# Interface mutations in a minibinder against an archease domain-containing protein

Target, an archease domain-containing protein from the Bacteroidota/Chlorobiota group: MGYFEYLPHTADVRIRAVGSDLADLFDSALKGLCEVIYSEPISNQKLTIKTKINLTSIDSSALIIDFLSEVLLLMYKNKAVFPDIQISKLENNQITAELSGFHIDGFTEDIKAVTYHDAEIITNKENQLEVVITLDI

Starting binder, 66 residues: SEEELARRFAALLAEVERLLEEEEASELMYGFVRKTEERFAEARGETEMPYQIRQLEIAERVLLQN

Predicted starting complex, target first:
Amino acid sequence: MGYFEYLPHTADVRIRAVGSDLADLFDSALKGLCEVIYSEPISNQKLTIKTKINLTSIDSSALIIDFLSEVLLLMYKNKAVFPDIQISKLENNQITAELSGFHIDGFTEDIKAVTYHDAEIITNKENQLEVVITLDI
Amino acid sequence: SEEELARRFAALLAEVERLLEEEEASELMYGFVRKTEERFAEARGETEMPYQIRQLEIAERVLLQN
Repeated sequence: MGYFEYLPHTADVRIRAVGSDLADLFDSALKGLCEVIYSEPISNQKLTIKTKINLTSIDSSALIIDFLSEVLLLMYKNKAVFPDIQISKLENNQITAELSGFHIDGFTEDIKAVTYHDAEIITNKENQLEVVITLDI
Repeated sequence: SEEELARRFAALLAEVERLLEEEEASELMYGFVRKTEERFAEARGETEMPYQIRQLEIAERVLLQN
């Protein structure tokens, strides 16, 4: 007697962010998150909403995940996309920054988590900082 | 403790419901909080628990603090 069964699976989106330094990497990762969650054009939007982030993590790789997680929740809370960042501190596993963004009527993707899975900041062959971010959709 | 975690998630979910009734937040926020709760249940007694605590603390900061 044969049988079949459906196995559980998750839908994931992975983005690779690259930057010339840590601040540039955070900026690139932010823009990647914004592209995934809101795929509409943003170049003509006036950035009328500001919010602040100040957080500390155990290392730089955890910091970028914690940062993206907080940005994600802030976007949901404000019904907004925050594609612009002004970083005032990024050292000692701490980020202090101001996000600027705009209101939206709805997101184009449902991101349930920014995961720590395989997210390690490395120096790539072009001597740039690089990280792969896995998003649970 | 399990009772403390349950109380913390209940407070988060109550605030999400309040924000949704006020039309102040996206319904997708509910999915984030529920996924966090689900991953806590899956991670008990494993090395991933510190990460799940951090995600809970982020949600508490964003939703329950200024």

The site centred on a target helix presenting acidic Asp66 and Glu70, polar Ser69, a hydrophobic patch of Leu72, Leu73, Leu74 and Tyr76, and basic Lys77. Neighbouring target strands and loops supplied Phe107, Asp110, Lys112, Tyr116 and Asp136. The binder met this surface mainly through helices 2 and 3.

All structures and binding outcomes were computed, not measured. Each mutant was made from, and compared with, the best design so far, termed the parent.

## 1. E23Q and Q55S

Checked in silico, E23Q with Q55S looked like a large binding downgrade. No reliable complex emerged. Binder Glu23 had made a backbone hydrogen bond to target Lys79, and binder Gln55 had hydrogen-bonded to target Ser69 and Tyr116. Serine may be too short to bridge that pair.

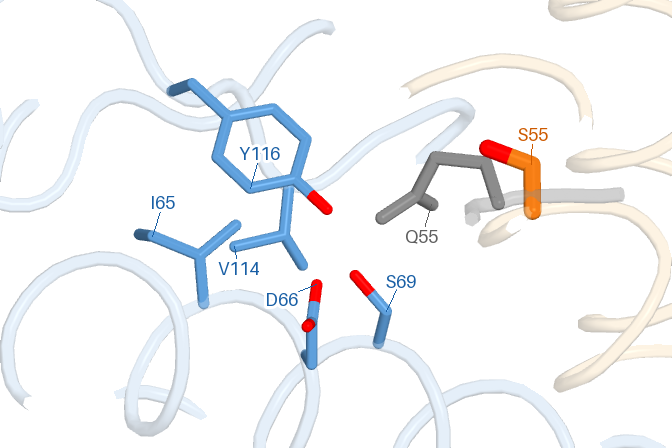
Q55S overlaid on the parent's pose near target Ser69 and Tyr116, with the old side chain gray, the new one orange and target residues blue. In every panel, a dashed line is a polar contact in that particular model; the text counts only contacts that most of the models share.

## 2. E23D and I58L

E23D with I58L amounted to a large downgrade in predicted binding. The shorter binder Asp23 only grazed target Lys79, while binder Leu58 kept target Asp66 and Glu70 but lost Ser69. Binder Ala25 and Ser26 also lost contacts with target Lys77 and Tyr76, suggesting a loosened loop.

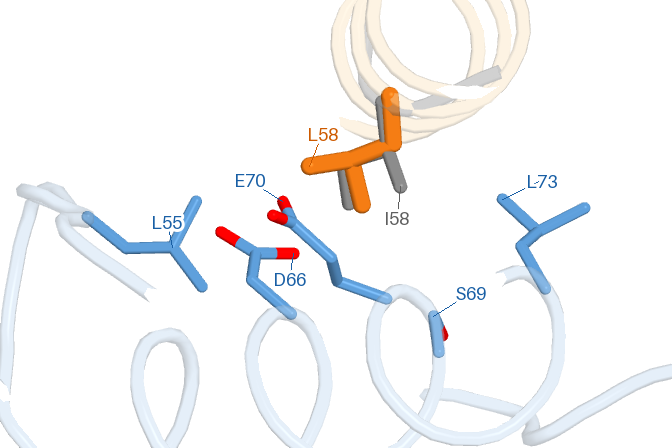
I58L beside target Asp66, Ser69 and Glu70.

## 3. L28Y and Y30R

For L28Y with Y30R, computed binding showed a large gain over the parent. Binder Tyr28, like the leucine, lay against target Tyr76, Phe107 and Asp110; its ring and hydroxyl plausibly suited this aromatic, partly polar patch better. Binder position 30 had no persistent target contact before or after, although an indirect contribution could not be excluded. Binder Gln65 gained a backbone hydrogen bond to target Lys77, while contacts around binder positions 23–26 lapsed. Both mutations were carried forward.

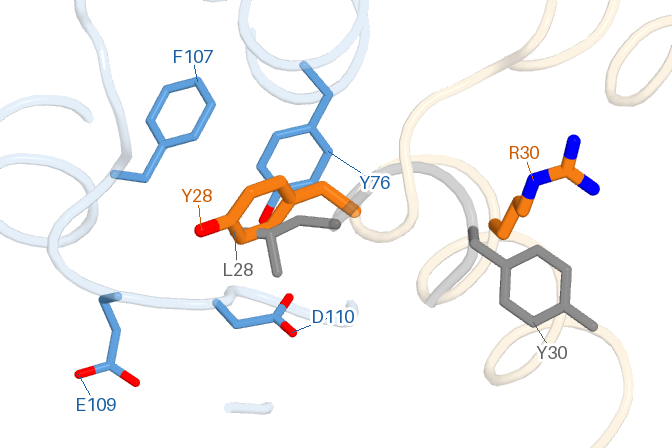
L28Y and Y30R, shown with target Tyr76, Phe107 and Asp110.

## 4. S26I and M29L

Against the parent, S26I with M29L was predicted to give a poorer binder. Binder Ile26 gained a backbone hydrogen bond to target Tyr76 and packing against Tyr76, Lys79 and Phe107. However, binder Leu29 exchanged target Leu73 and Lys77 for Tyr76, and binder Gln65 lost its hydrogen bond. The added loop contacts apparently did not compensate.

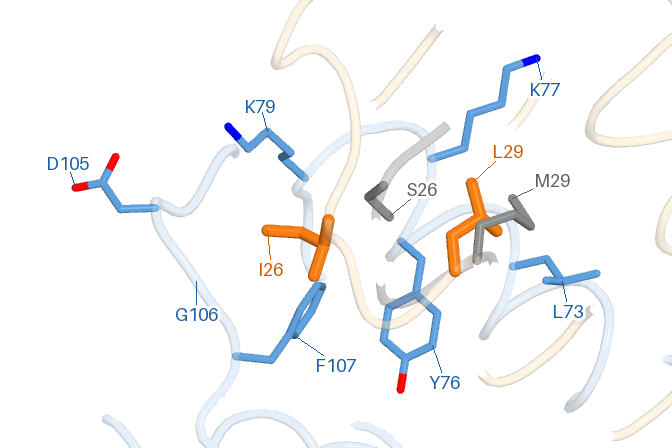
S26I and M29L near target Leu73, Tyr76, Lys77 and Phe107.

## 5. Y28K and K35N

In simulations, the Y28K and K35N mutant bound far less favorably than the parent. Binder Lys28 retained target Tyr76 but lost Phe107 and Asp110. Short, neutral Asn35 gave up the binder lysine's salt bridge to target Asp136. Either loss could have weakened helix 2's hold.

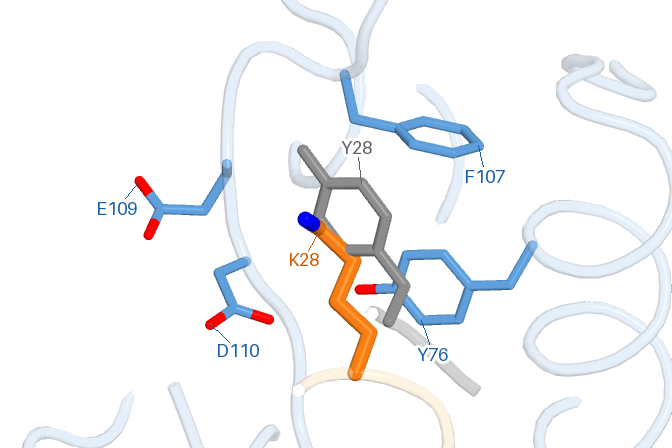
Y28K beside target Tyr76, Phe107 and Asp110.

## 6. R39N and R61S

Evaluated in silico, R39N with R61S appeared to be a severe downgrade. Salt bridges from binder Arg39 to target Asp136 and from binder Arg61 to target Glu70 disappeared, and the binder moved on the surface. These charge pairs probably helped keep its helices in register.

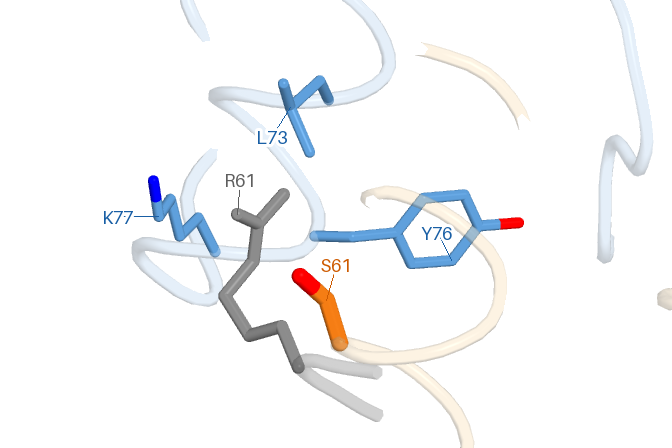
R61S near target Leu73, Tyr76 and Lys77, with the parent overlaid on the mutant's pose.

## 7. S26F and Q65I

S26F with Q65I represented a major setback for predicted binding. Binder Phe26 leaned on target Lys77, whereas serine had only brushed Tyr76. Binder Ile65 lost the backbone hydrogen bond to target Lys77 and formed nothing lasting instead, possibly releasing the binder's tail.

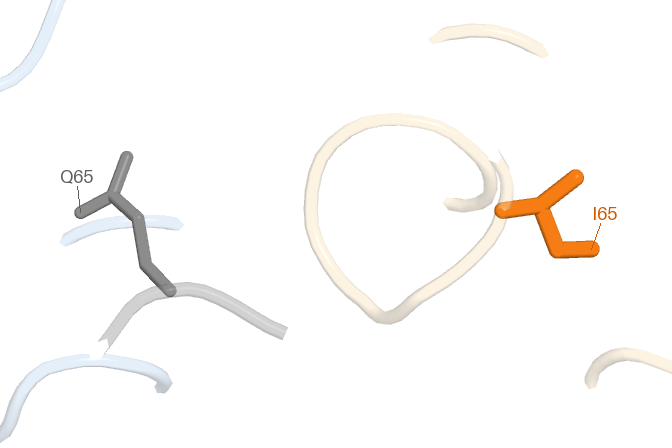
Q65I, with the parent overlaid on the mutant's pose and no target residue near enough to draw.

## 8. M29F and Y51E

Modelled binding of the M29F and Y51E mutant improved on the parent. Binder Phe29 kept target Leu73 and Lys77 and added Tyr76, suggesting that a ring covered this hydrophobic patch more fully. Binder Glu51 rested against target Tyr116 as tyrosine had, and binder Arg39 gained contact with target Thr115. Both mutations were carried forward, their separate contributions unresolved.

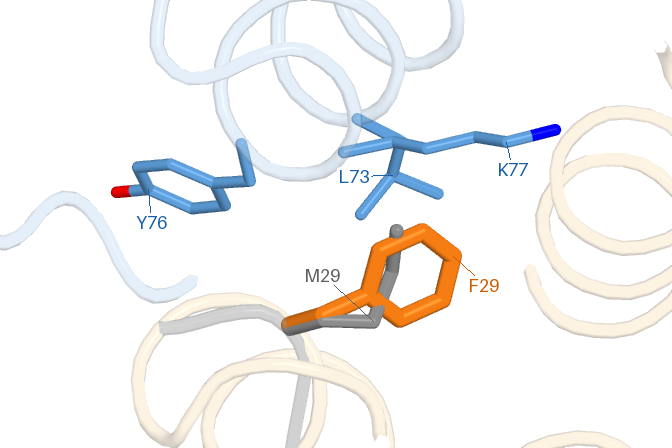
M29F beside target Leu73, Tyr76 and Lys77.

## 9. K35Y and I58M

Relative to the parent, K35Y with I58M was predicted to leave a much poorer binder. Its placement was uncertain. Tyrosine removed the charge that binder Lys35 had paired with target Asp136, and flexible methionine may have fitted target Asp66, Ser69 and Glu70 less snugly than binder Ile58.

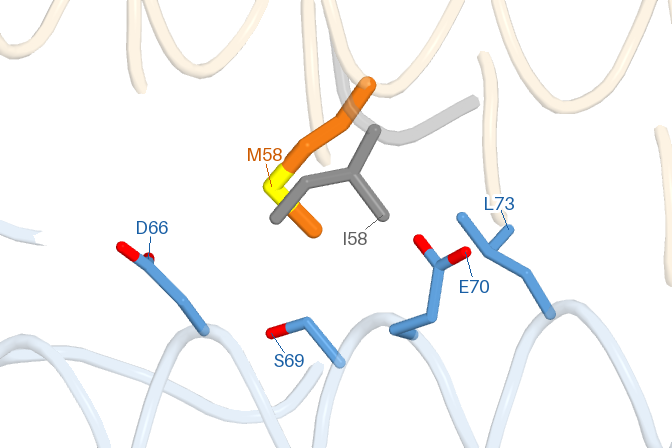
I58M beside target Asp66, Ser69 and Glu70.

## 10. F32I and I58L

In the simulated complex, the F32I and I58L mutant bound about as favorably as the parent. Binder Ile32 kept target Leu72 and Leu73 and traded Ala113 for Tyr76 and Lys112. Binder Leu58 retained only target Asp66, but binder Ala59 reached target Leu73. The repacking apparently balanced out, and the parent was kept.

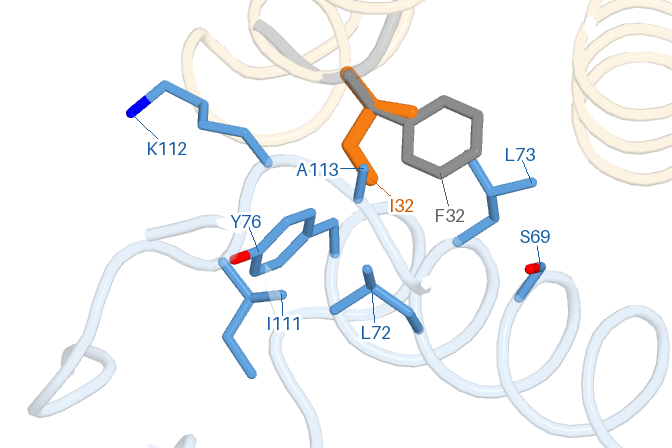
F32I among target Leu72, Leu73, Tyr76, Lys112 and Ala113.

## 11. F29M and E51R

Checked computationally, F29M with E51R looked like a binding downgrade. Binder Met29 held target Leu73 but lost Tyr76 and Lys77, consistent with a preference for the ring. Binder Arg51 still touched target Tyr116, although the charge reversal may also have mattered.

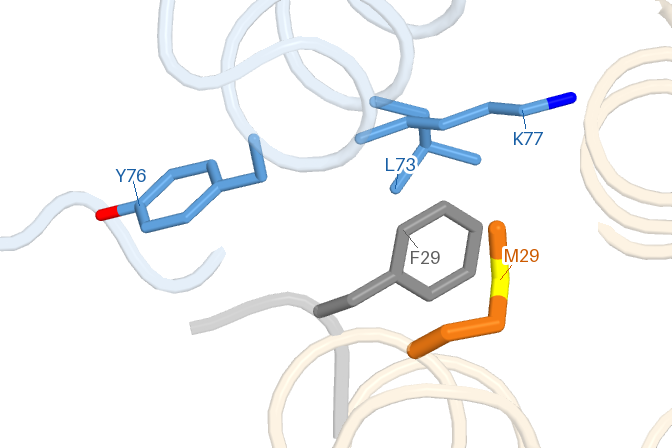
F29M beside target Leu73, Tyr76 and Lys77.

## 12. F32L and A59G

F32L with A59G amounted to a steep drop in predicted binding. No dependable arrangement was found. Binder Phe32 had covered target Leu72, Leu73 and Ala113, while binder Ala59 had only skimmed Leu73. Because isoleucine had been tolerated at position 32 in mutant 10, ring loss alone seemed an insufficient explanation; glycine may have destabilized helix 3.

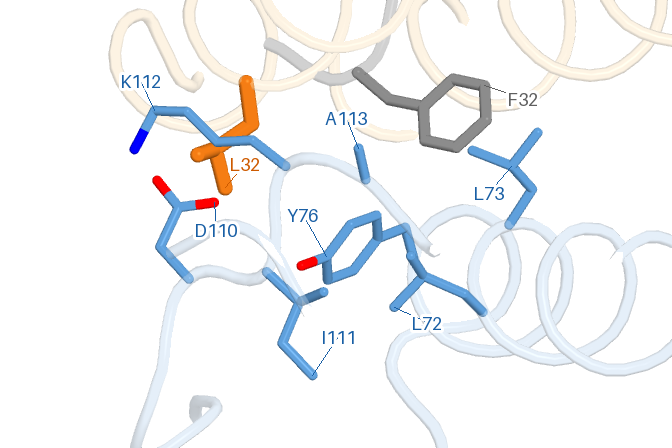
F32L overlaid on the parent's pose near target Leu72, Leu73 and Ala113.

## 13. K35D and Q65E

For K35D with Q65E, computed binding showed a loss relative to the parent. Binder Asp35 stayed against target Lys112 but forfeited the salt bridge to Asp136, which it may have repelled. Binder Glu65 lost glutamine's hydrogen bonds to target Thr51 and Lys77.

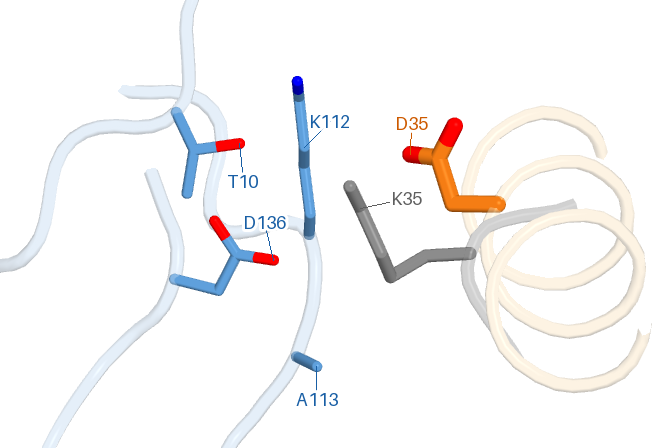
K35D beside target Lys112 and Asp136.

## 14. E51N and R61L

Against the parent, E51N with R61L was predicted to yield a far weaker binder. The mutant could not be placed reliably. Binder Glu51 had touched target Tyr116, a contact that tyrosine and arginine also made. Removing the salt bridge from binder Arg61 to target Glu70 seemed the likelier cause, though it was not tested alone.

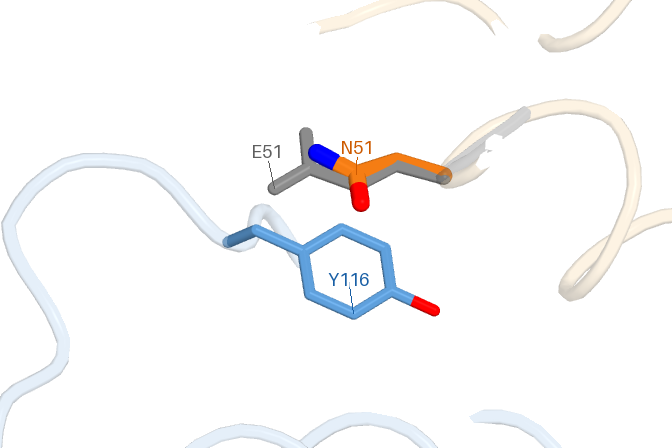
E51N overlaid on the parent's pose near target Tyr116.

## 15. F32M and Q55K

In simulations, the F32M and Q55K mutant bound much less favorably than the parent. Its contacts could not be assigned. Methionine replaced a rigid binder ring on target Leu72 and Leu73. Lysine, unlike binder Gln55, cannot accept side-chain hydrogen bonds and may have mismatched target Ser69 and Tyr116.

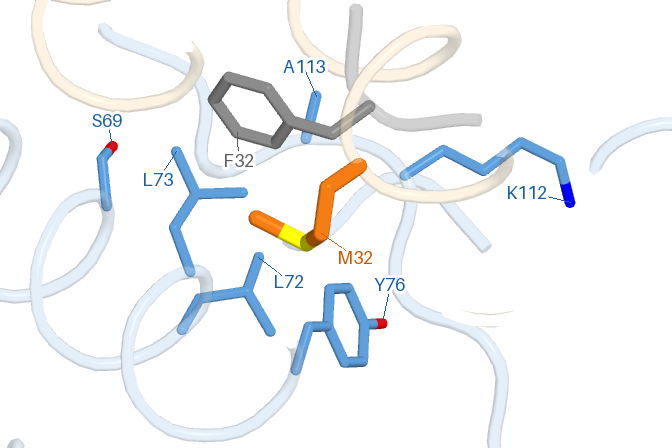
F32M overlaid on the parent's pose near target Leu72, Leu73 and Ala113.

## 16. S26Q and Q65F

Assessed in silico, S26Q with Q65F looked like a large downgrade. No trustworthy complex resulted. Binder Ser26 had scarcely met target Tyr76, whereas binder Gln65 had hydrogen-bonded to target Thr51 and Lys77. A bulky, nonpolar ring may have disrupted that polar attachment.

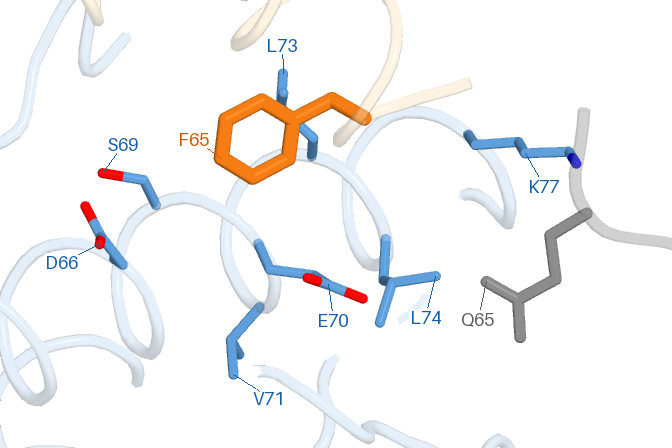
Q65F overlaid on the parent's pose, with target Glu70, Leu73, Leu74 and Lys77.

## 17. A14E and F29M

A14E with F29M constituted a large loss of predicted binding. The binder's position was unresolved. Methionine again removed the ring facing target Leu73, Tyr76 and Lys77. Binder Ala14 had no lasting target contact, so contacts did not explain why this loss exceeded that of mutant 11; glutamate might have disturbed the binder's fold.

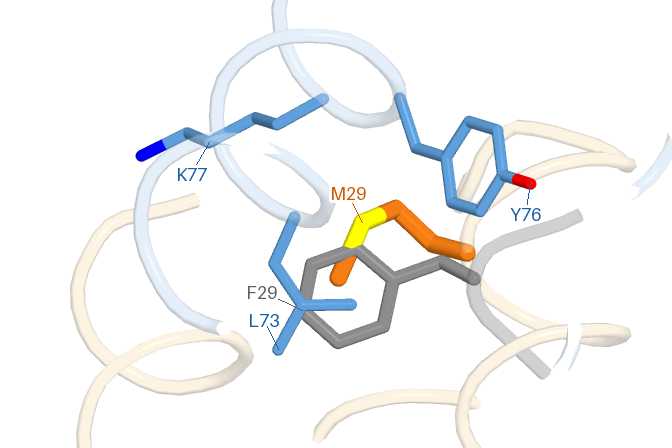
F29M overlaid on the parent's pose near target Leu73, Tyr76 and Lys77.

## 18. Q55R and I58R

Modelled binding of the Q55R and I58R mutant fell far below the parent's. Binder Arg55 lost the hydrogen bonds to target Ser69 and Tyr116. Binder Arg58 reached target Leu55 and formed a salt bridge with Glu70, but the binder shifted, and helix 2 lost contacts with target Leu72, Phe107 and Asp110. The long arginines probably did not fit the original arrangement.

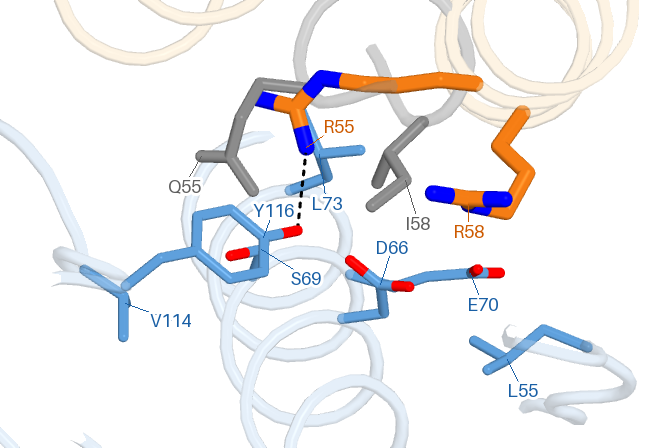
Q55R and I58R with target Leu55, Asp66, Glu70 and Tyr116.

## Final design and target preferences

The best design was mutant 8, carrying L28Y, M29F, Y30R and Y51E. Its interface was modelled with confidence, and its predicted binding far surpassed the starting binder's.

Final sequence: SEEELARRFAALLAEVERLLEEEEASEYFRGFVRKTEERFAEARGETEMPEQIRQLEIAERVLLQN

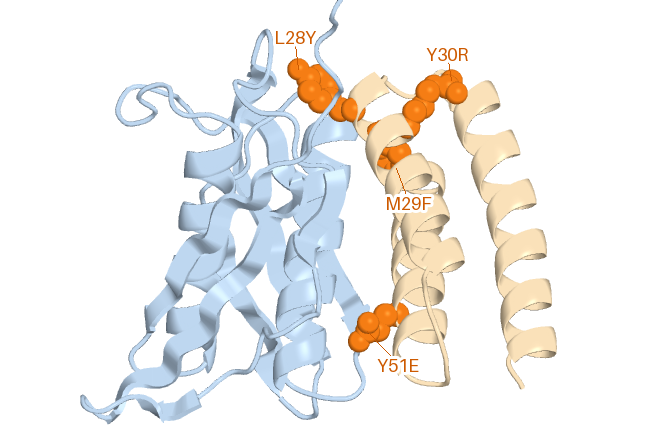
The final complex, with the target pale blue, the binder pale orange and side chains differing from the start as orange spheres.

On binder helix 2, the predictions favored aromatic residues at 28 and 29, facing target Leu73, Tyr76 and Phe107, and a fitting hydrophobe at 32, phenylalanine or possibly isoleucine. On helix 3, the favored designs had branched hydrophobes at 58 and 62 along the target helix, and glutamine at 55 bridging target Ser69 and Tyr116. Binder Gln65 provided a polar attachment to target Thr51 and Lys77.

Around this core, the predictions favored basic binder residues opposite target acids: Lys35 and Arg39 for Asp136, Arg54 for Asp66, and Arg61 for Glu70. Because mutations came in pairs, and positions 54 and 62 were never varied, these preferences remained inferences. The predictions argued against removing those positive charges, replacing the glutamines, introducing glycine into helix 3, or adding loop contacts at the expense of helix packing.